User: The target is a DUF1476 domain-containing protein from Aurantimonadaceae.

Target sequence: MSLNDRGHDHEGRYAHDEERKFRIEARATKLLGLWAAGKLGKTGTDGEAYAAQLVNLDLGAAGPQDVFARIRADFDAAGVQQSDHQIERHRTECLEEAEKQVAAS

Starting nanobody sequence: EVQLVESGGGVVQPGGSLRLSCAASGFTSSVNIMYWYRQAAGIERELIASIATNGRAYYVDSVKGRFTISRDNSENTMYLQMNSLRAEDTGLYYCARAEINLGPSLFGSFTKDAYWGQGTLVTVSS

Model: All structures and binding effects here are computed, and would need experiments to confirm them.

User: Does Val31Ile in the binder push affinity up or down?

Model: Up, by prediction, so this mutant becomes the template for further mutations. Both side chains sit in CDR1 against target Phe22 and Leu59. The pose shifts, and isoleucine's extra carbon may fill this hydrophobic patch more fully.

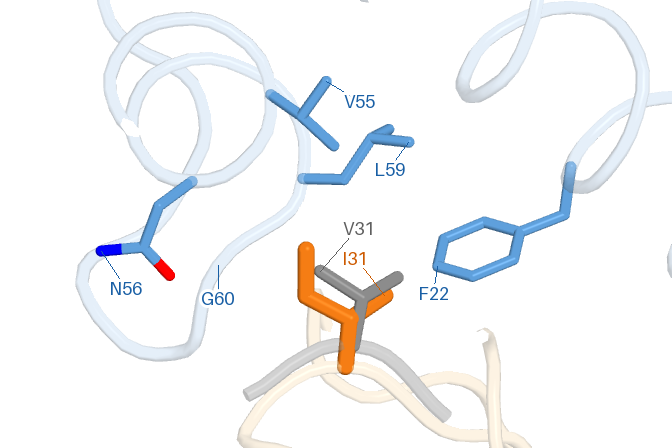
Val31Ile near target Phe22, Val55 and Leu59, with the old side chain gray, the new orange and target residues blue. Each close-up shows one of several predicted models, with close polar atoms joined by dashes; the discussion ignores those that don't recur across predictions.

User: Following Ser109Ala, how does the binder compare with the template?

Model: It is predicted to bind comparably, and the template stays. In CDR3, serine has no steady target contact and alanine only grazes target Arg23, so the hydroxyl seems dispensable.

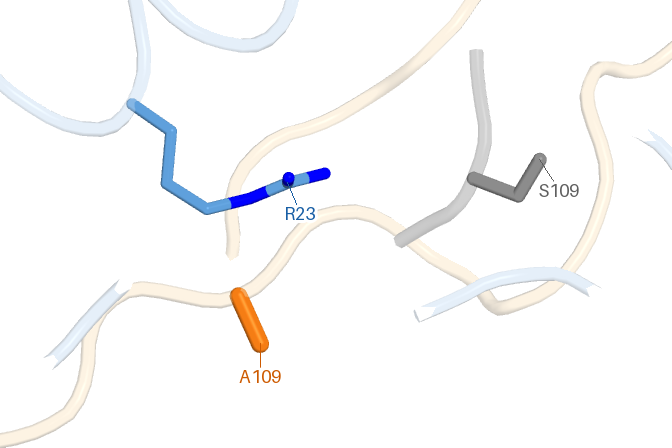
Ser109Ala beside target Arg23, with the old binder overlaid on the new pose.

User: Is the Leu106Phe mutant a poorer binder?

Model: No, it is modelled as equivalent, and leucine stays. Leucine rests on target Arg27, whereas phenylalanine meets target Lys30 in a shifted pose, perhaps trading one contact for a similar one.

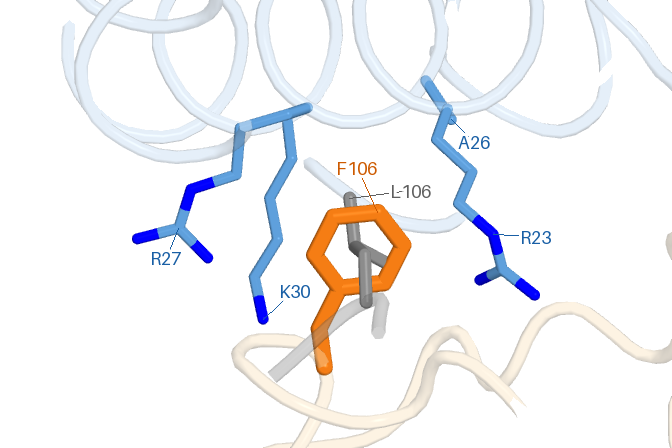
Leu106Phe near target Arg27 and Lys30.

User: Good or bad for binding: Pro104Glu?

Model: Neither, by prediction, so it is not kept. Glutamate could in principle pair with target Lys30, but like proline it only brushes that residue.

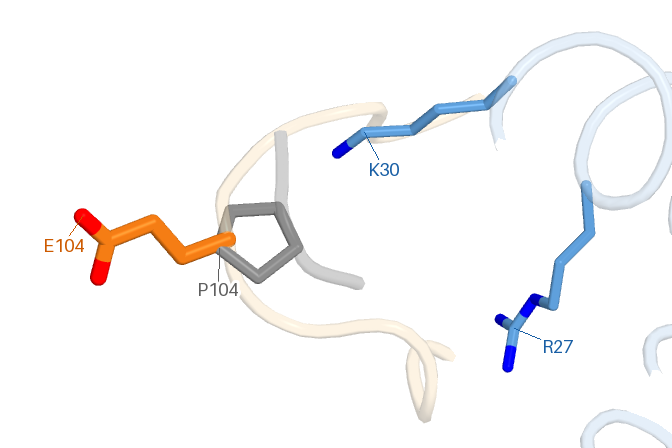
Pro104Glu beside target Arg27 and Lys30.

User: Does Ile33Tyr+Phe110His retain, exceed or fall short of the template's binding?

Model: It is expected to retain it, leaving the template unchanged. Tyr33 keeps isoleucine's contacts with target Glu19 and Phe22 and adds Glu18. His110 lies against target Glu19 as phenylalanine does, adding a hydrogen bond to it and a contact with target His16. The cost of taking polar groups out of water may offset these gains.

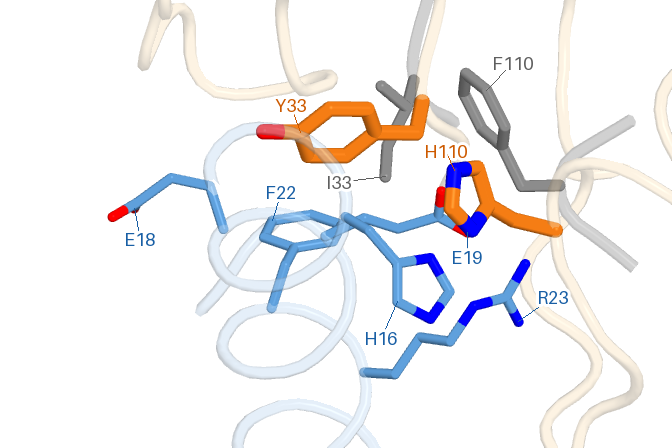
Ile33Tyr+Phe110His near target His16, Glu18, Glu19 and Phe22.

User: Is Thr53Ser likely to harm binding?

Model: No, it is predicted to help, and it joins the template. In CDR2, threonine leans on target Gly60 and Ala61, while serine hydrogen-bonds to the backbone of target Leu59. Losing the methyl may let the hydroxyl reach that backbone. The pose also shifts, bringing binder Tyr35 and Tyr37 onto target Leu3.

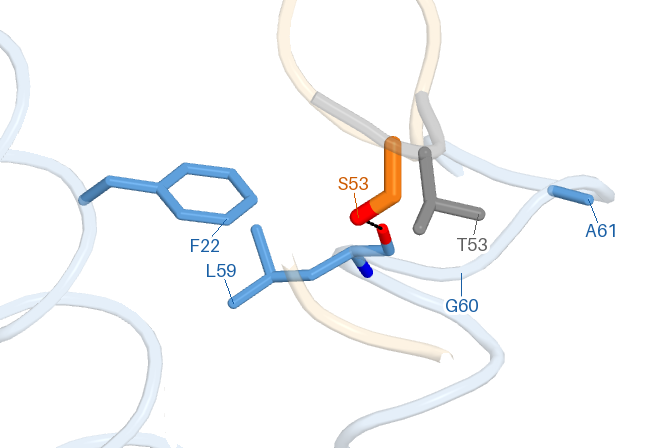
Thr53Ser beside target Leu59, Gly60 and Ala61.

User: Which way does Ser30Asn+Ser109Ile move affinity?

Model: Down, in the predictions, so neither is kept. Ser30's hydrogen bond to target Asn56 fades to a glancing contact, and position 109 loses its faint touch on target Ser105. The pose shifts, and binder Tyr35 and Tyr37 leave target Leu3. The lost bond is a plausible cause, but either mutation could be responsible.

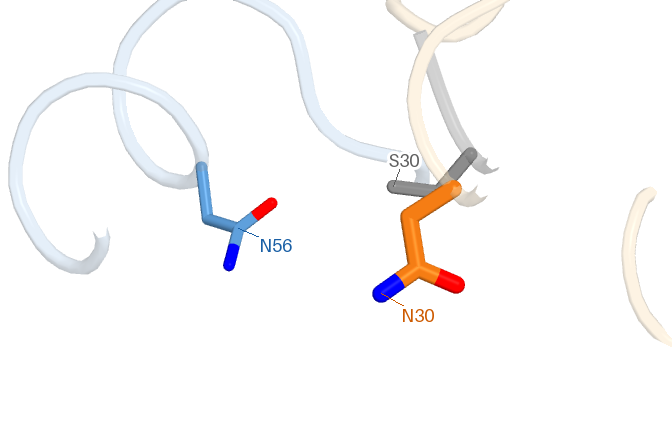
Ser30Asn beside target Asn56.

User: How does binding compare after Arg56Pro?

Model: It is predicted to be far worse, so arginine stays. Arg56 forms a salt bridge with target Glu25, whereas the mutant cannot be placed reliably on the target. Proline removes the charge and may also distort the CDR2 backbone.

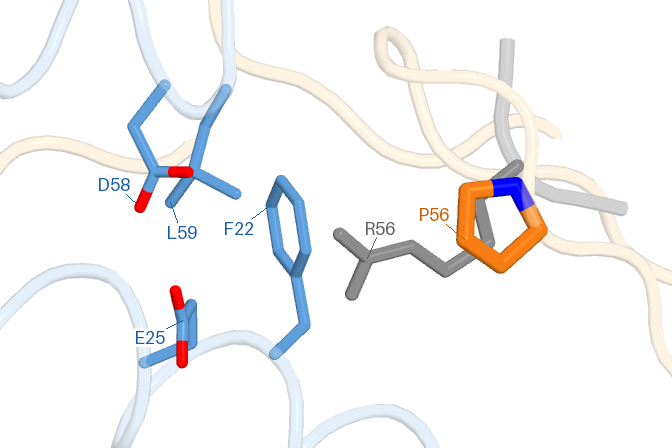
Arg56Pro near target Phe22, Glu25 and Asp58.

User: Does Ser105Gly make a poorer binder than the template?

Model: No, a better one as modelled, and it is carried forward. Serine only skims target Arg27, while glycine makes backbone hydrogen bonds to target Arg27 and Glu48. Neighbouring binder Leu106 gains backbone bonds to target Arg27 and Gln101 and packing against Leu34. Glycine's flexibility probably lets CDR3 settle closer.

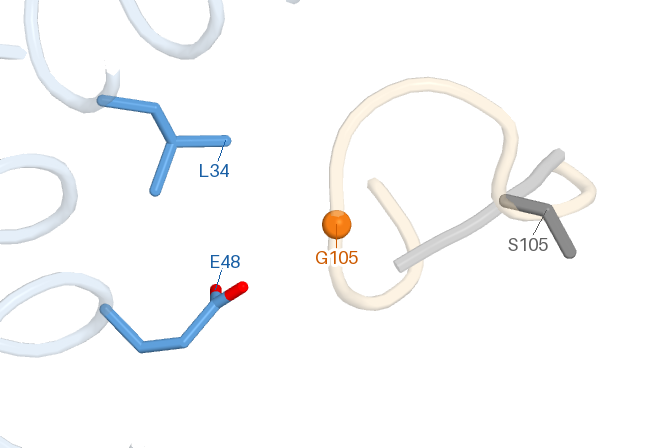
Ser105Gly near target Leu34 and Glu48, with the old binder overlaid on the new pose.

User: Is Thr111Leu good or bad for binding?

Model: Bad, by prediction, so threonine stays. It has no stable target contact, and leucine scarcely reaches target Glu19. Elsewhere, binder Ile31 loses target Val55, and binder Leu102 loses target Ala26 and Lys30, which suggests an indirect effect on how the loops sit.

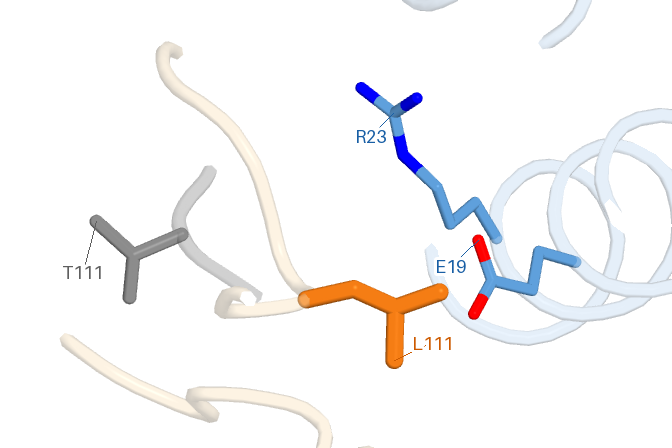
Thr111Leu near target Glu19 and Arg23, with the old binder overlaid on the new pose.

User: Does Gly108Pro match, exceed or fall short of the template?

Model: Its computed binding falls far short, and glycine stays. Proline presses on target Arg27, which glycine only grazes, but binder Ile100 loses target Arg23 and binder Leu102 loses target Ala26 and Lys30. The rigid ring may reshape CDR3, making new contacts at the expense of more valuable ones.

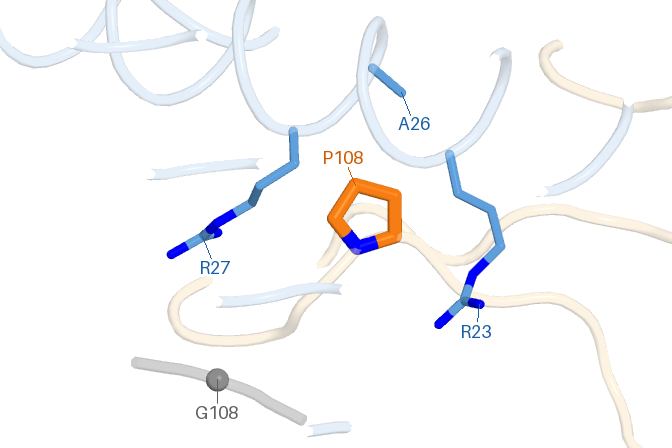
Gly108Pro near target Arg23, Ala26 and Arg27, with the old binder overlaid on the new pose.

User: Is Ile31Tyr+Gly105Tyr likely to be harmful?

Model: Yes, binding is predicted to weaken, and the template stands. Tyr31 keeps isoleucine's contacts with target Phe22, Val55 and Leu59, but Tyr105 loses glycine's backbone bonds to target Arg27 and Glu48. In the shifted pose, binder Ser30 also loses its bond to target Asn56. Added bulk at either site could be the cause.

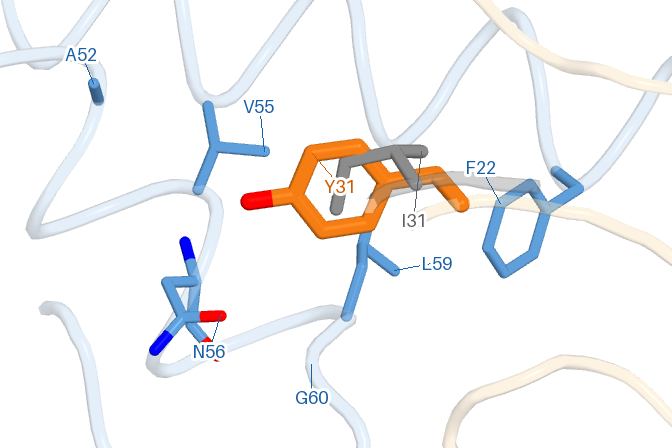
Ile31Tyr near target Phe22, Val55, Asn56 and Leu59.

User: Would you say Ile100Gln sends affinity up or down?

Model: Sharply down, by prediction, so isoleucine stays. It nestles against target Phe22 and Arg23, while the mutant has no trustworthy pose. A polar amide is probably a poor partner for the aromatic ring and arginine's hydrocarbon stem.

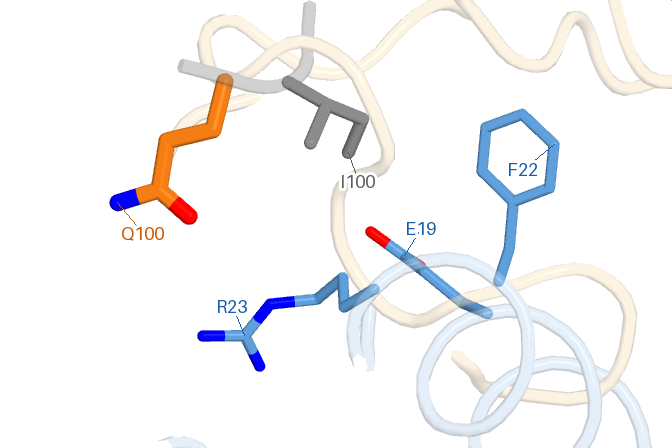
Ile100Gln near target Glu19, Phe22 and Arg23, with the mutant overlaid on the template's pose.

User: Following Ser53Gly, how does the binder compare?

Model: Its modelled binding is far worse, and serine stays. No dependable pose emerges, so the reason is uncertain. Glycine lacks the hydroxyl that bonds to target Leu59's backbone, and it may also loosen CDR2.

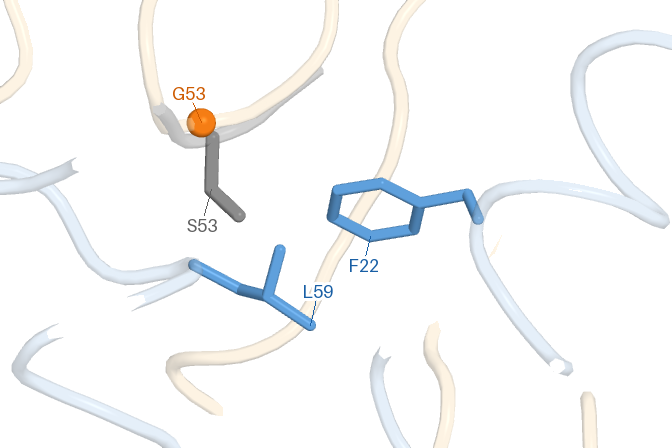
Ser53Gly near target Phe22 and Leu59, with the mutant overlaid on the template's pose.

User: Is the Leu106Pro+Ser109Ala mutant a poorer binder?

Model: No, it is predicted to bind better, and it becomes the template. Pro106 keeps leucine's backbone bonds to target Arg27 and Gln101 and its contact with Leu34, but loses target Leu31. Position 109 has no steady contact before or after. The contacts don't explain the gain. Proline may stiffen a favorable loop shape, and Ser109Ala alone appears neutral on an earlier template, but no mutant isolates Leu106Pro.

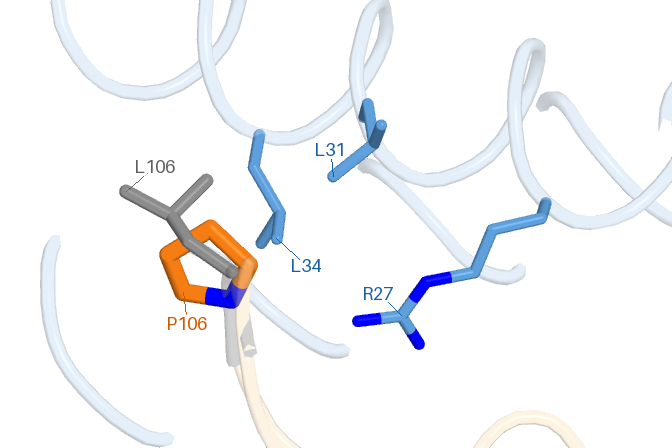
Leu106Pro near target Arg27, Leu31 and Leu34.

User: Good or bad for binding: Leu102His?

Model: Very bad, in the predictions, so leucine stays. Histidine still meets target Lys30 and Val55, but loses leucine's contact with target Ala26 and its backbone bond to Arg27. Binder Gly105 loses its bond to that arginine too. The flat, polar ring seems to fit poorly where an aliphatic side chain anchors the loop.

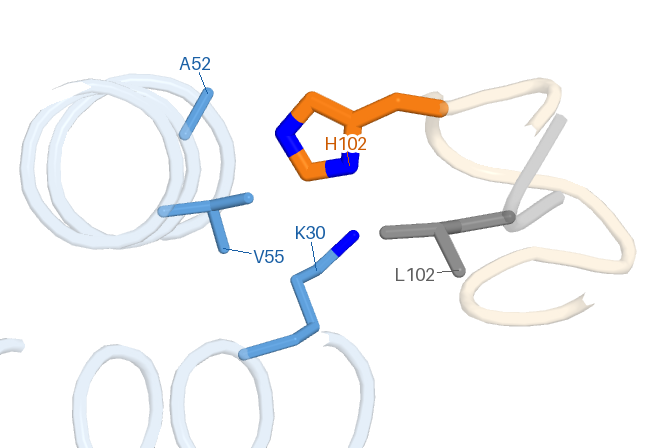
Leu102His near target Lys30, Ala52 and Val55, with the old binder overlaid on the new pose.

User: Does Ile100Leu retain, exceed or fall short of the template's binding?

Model: It is expected to fall short, and is not kept. Both isomers contact target Phe22 and Arg23, but the pose shifts: binder Tyr58 leaves target Tyr14, and binder Leu102 loses its backbone bond to target Arg27. Shape appears to matter here as well as hydrophobicity.

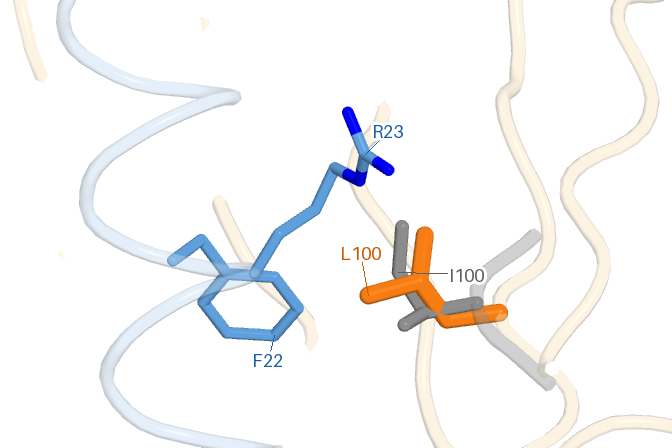
Ile100Leu beside target Phe22 and Arg23.

User: Which design is best overall?

Model: The one carrying Val31Ile+Thr53Ser+Ser105Gly+Leu106Pro+Ser109Ala. It is predicted to bind far better than the starting nanobody, with moderate confidence in its modelled interface.

Final sequence: EVQLVESGGGVVQPGGSLRLSCAASGFTSSINIMYWYRQAAGIERELIASIASNGRAYYVDSVKGRFTISRDNSENTMYLQMNSLRAEDTGLYYCARAEINLGPGPFGAFTKDAYWGQGTLVTVSS

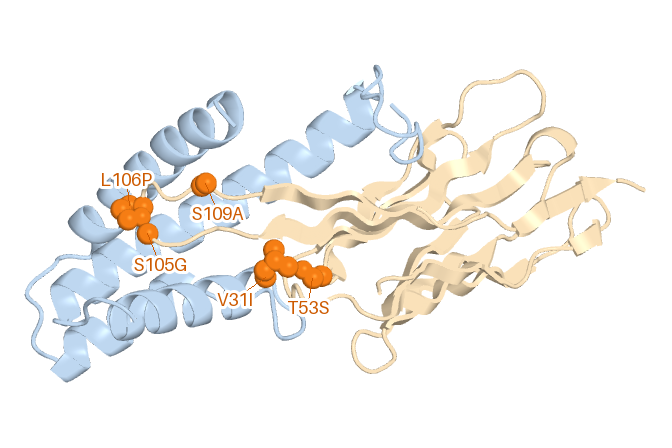
The final complex, with the target pale blue, the binder pale orange and side chains that differ from the start as orange spheres.

User: What does this target want from a binder?

Model: The predictions favor aliphatic side chains, binder Ile31, Ile100 and Leu102, against the helical surface around target Phe22, Ala26, Val55 and Leu59. Around these, they favor specific polar partners: Arg56 for target Glu25, a small hydroxyl at 53 for target Leu59's backbone, and possibly Ser30 for target Asn56. In CDR3 they favor glycines at 105 and 108, and Pro106 together with Ala109, with the loop's backbone bonding to target Arg27, Glu48 and Gln101.

They disfavor polar replacements at binder positions 100 and 102, leucine at 100 or 111, proline at 56 or 108, and glycine at 53. Extra contacts alone are no guarantee of better predicted binding, especially when they displace the packing of Ile100 and Leu102.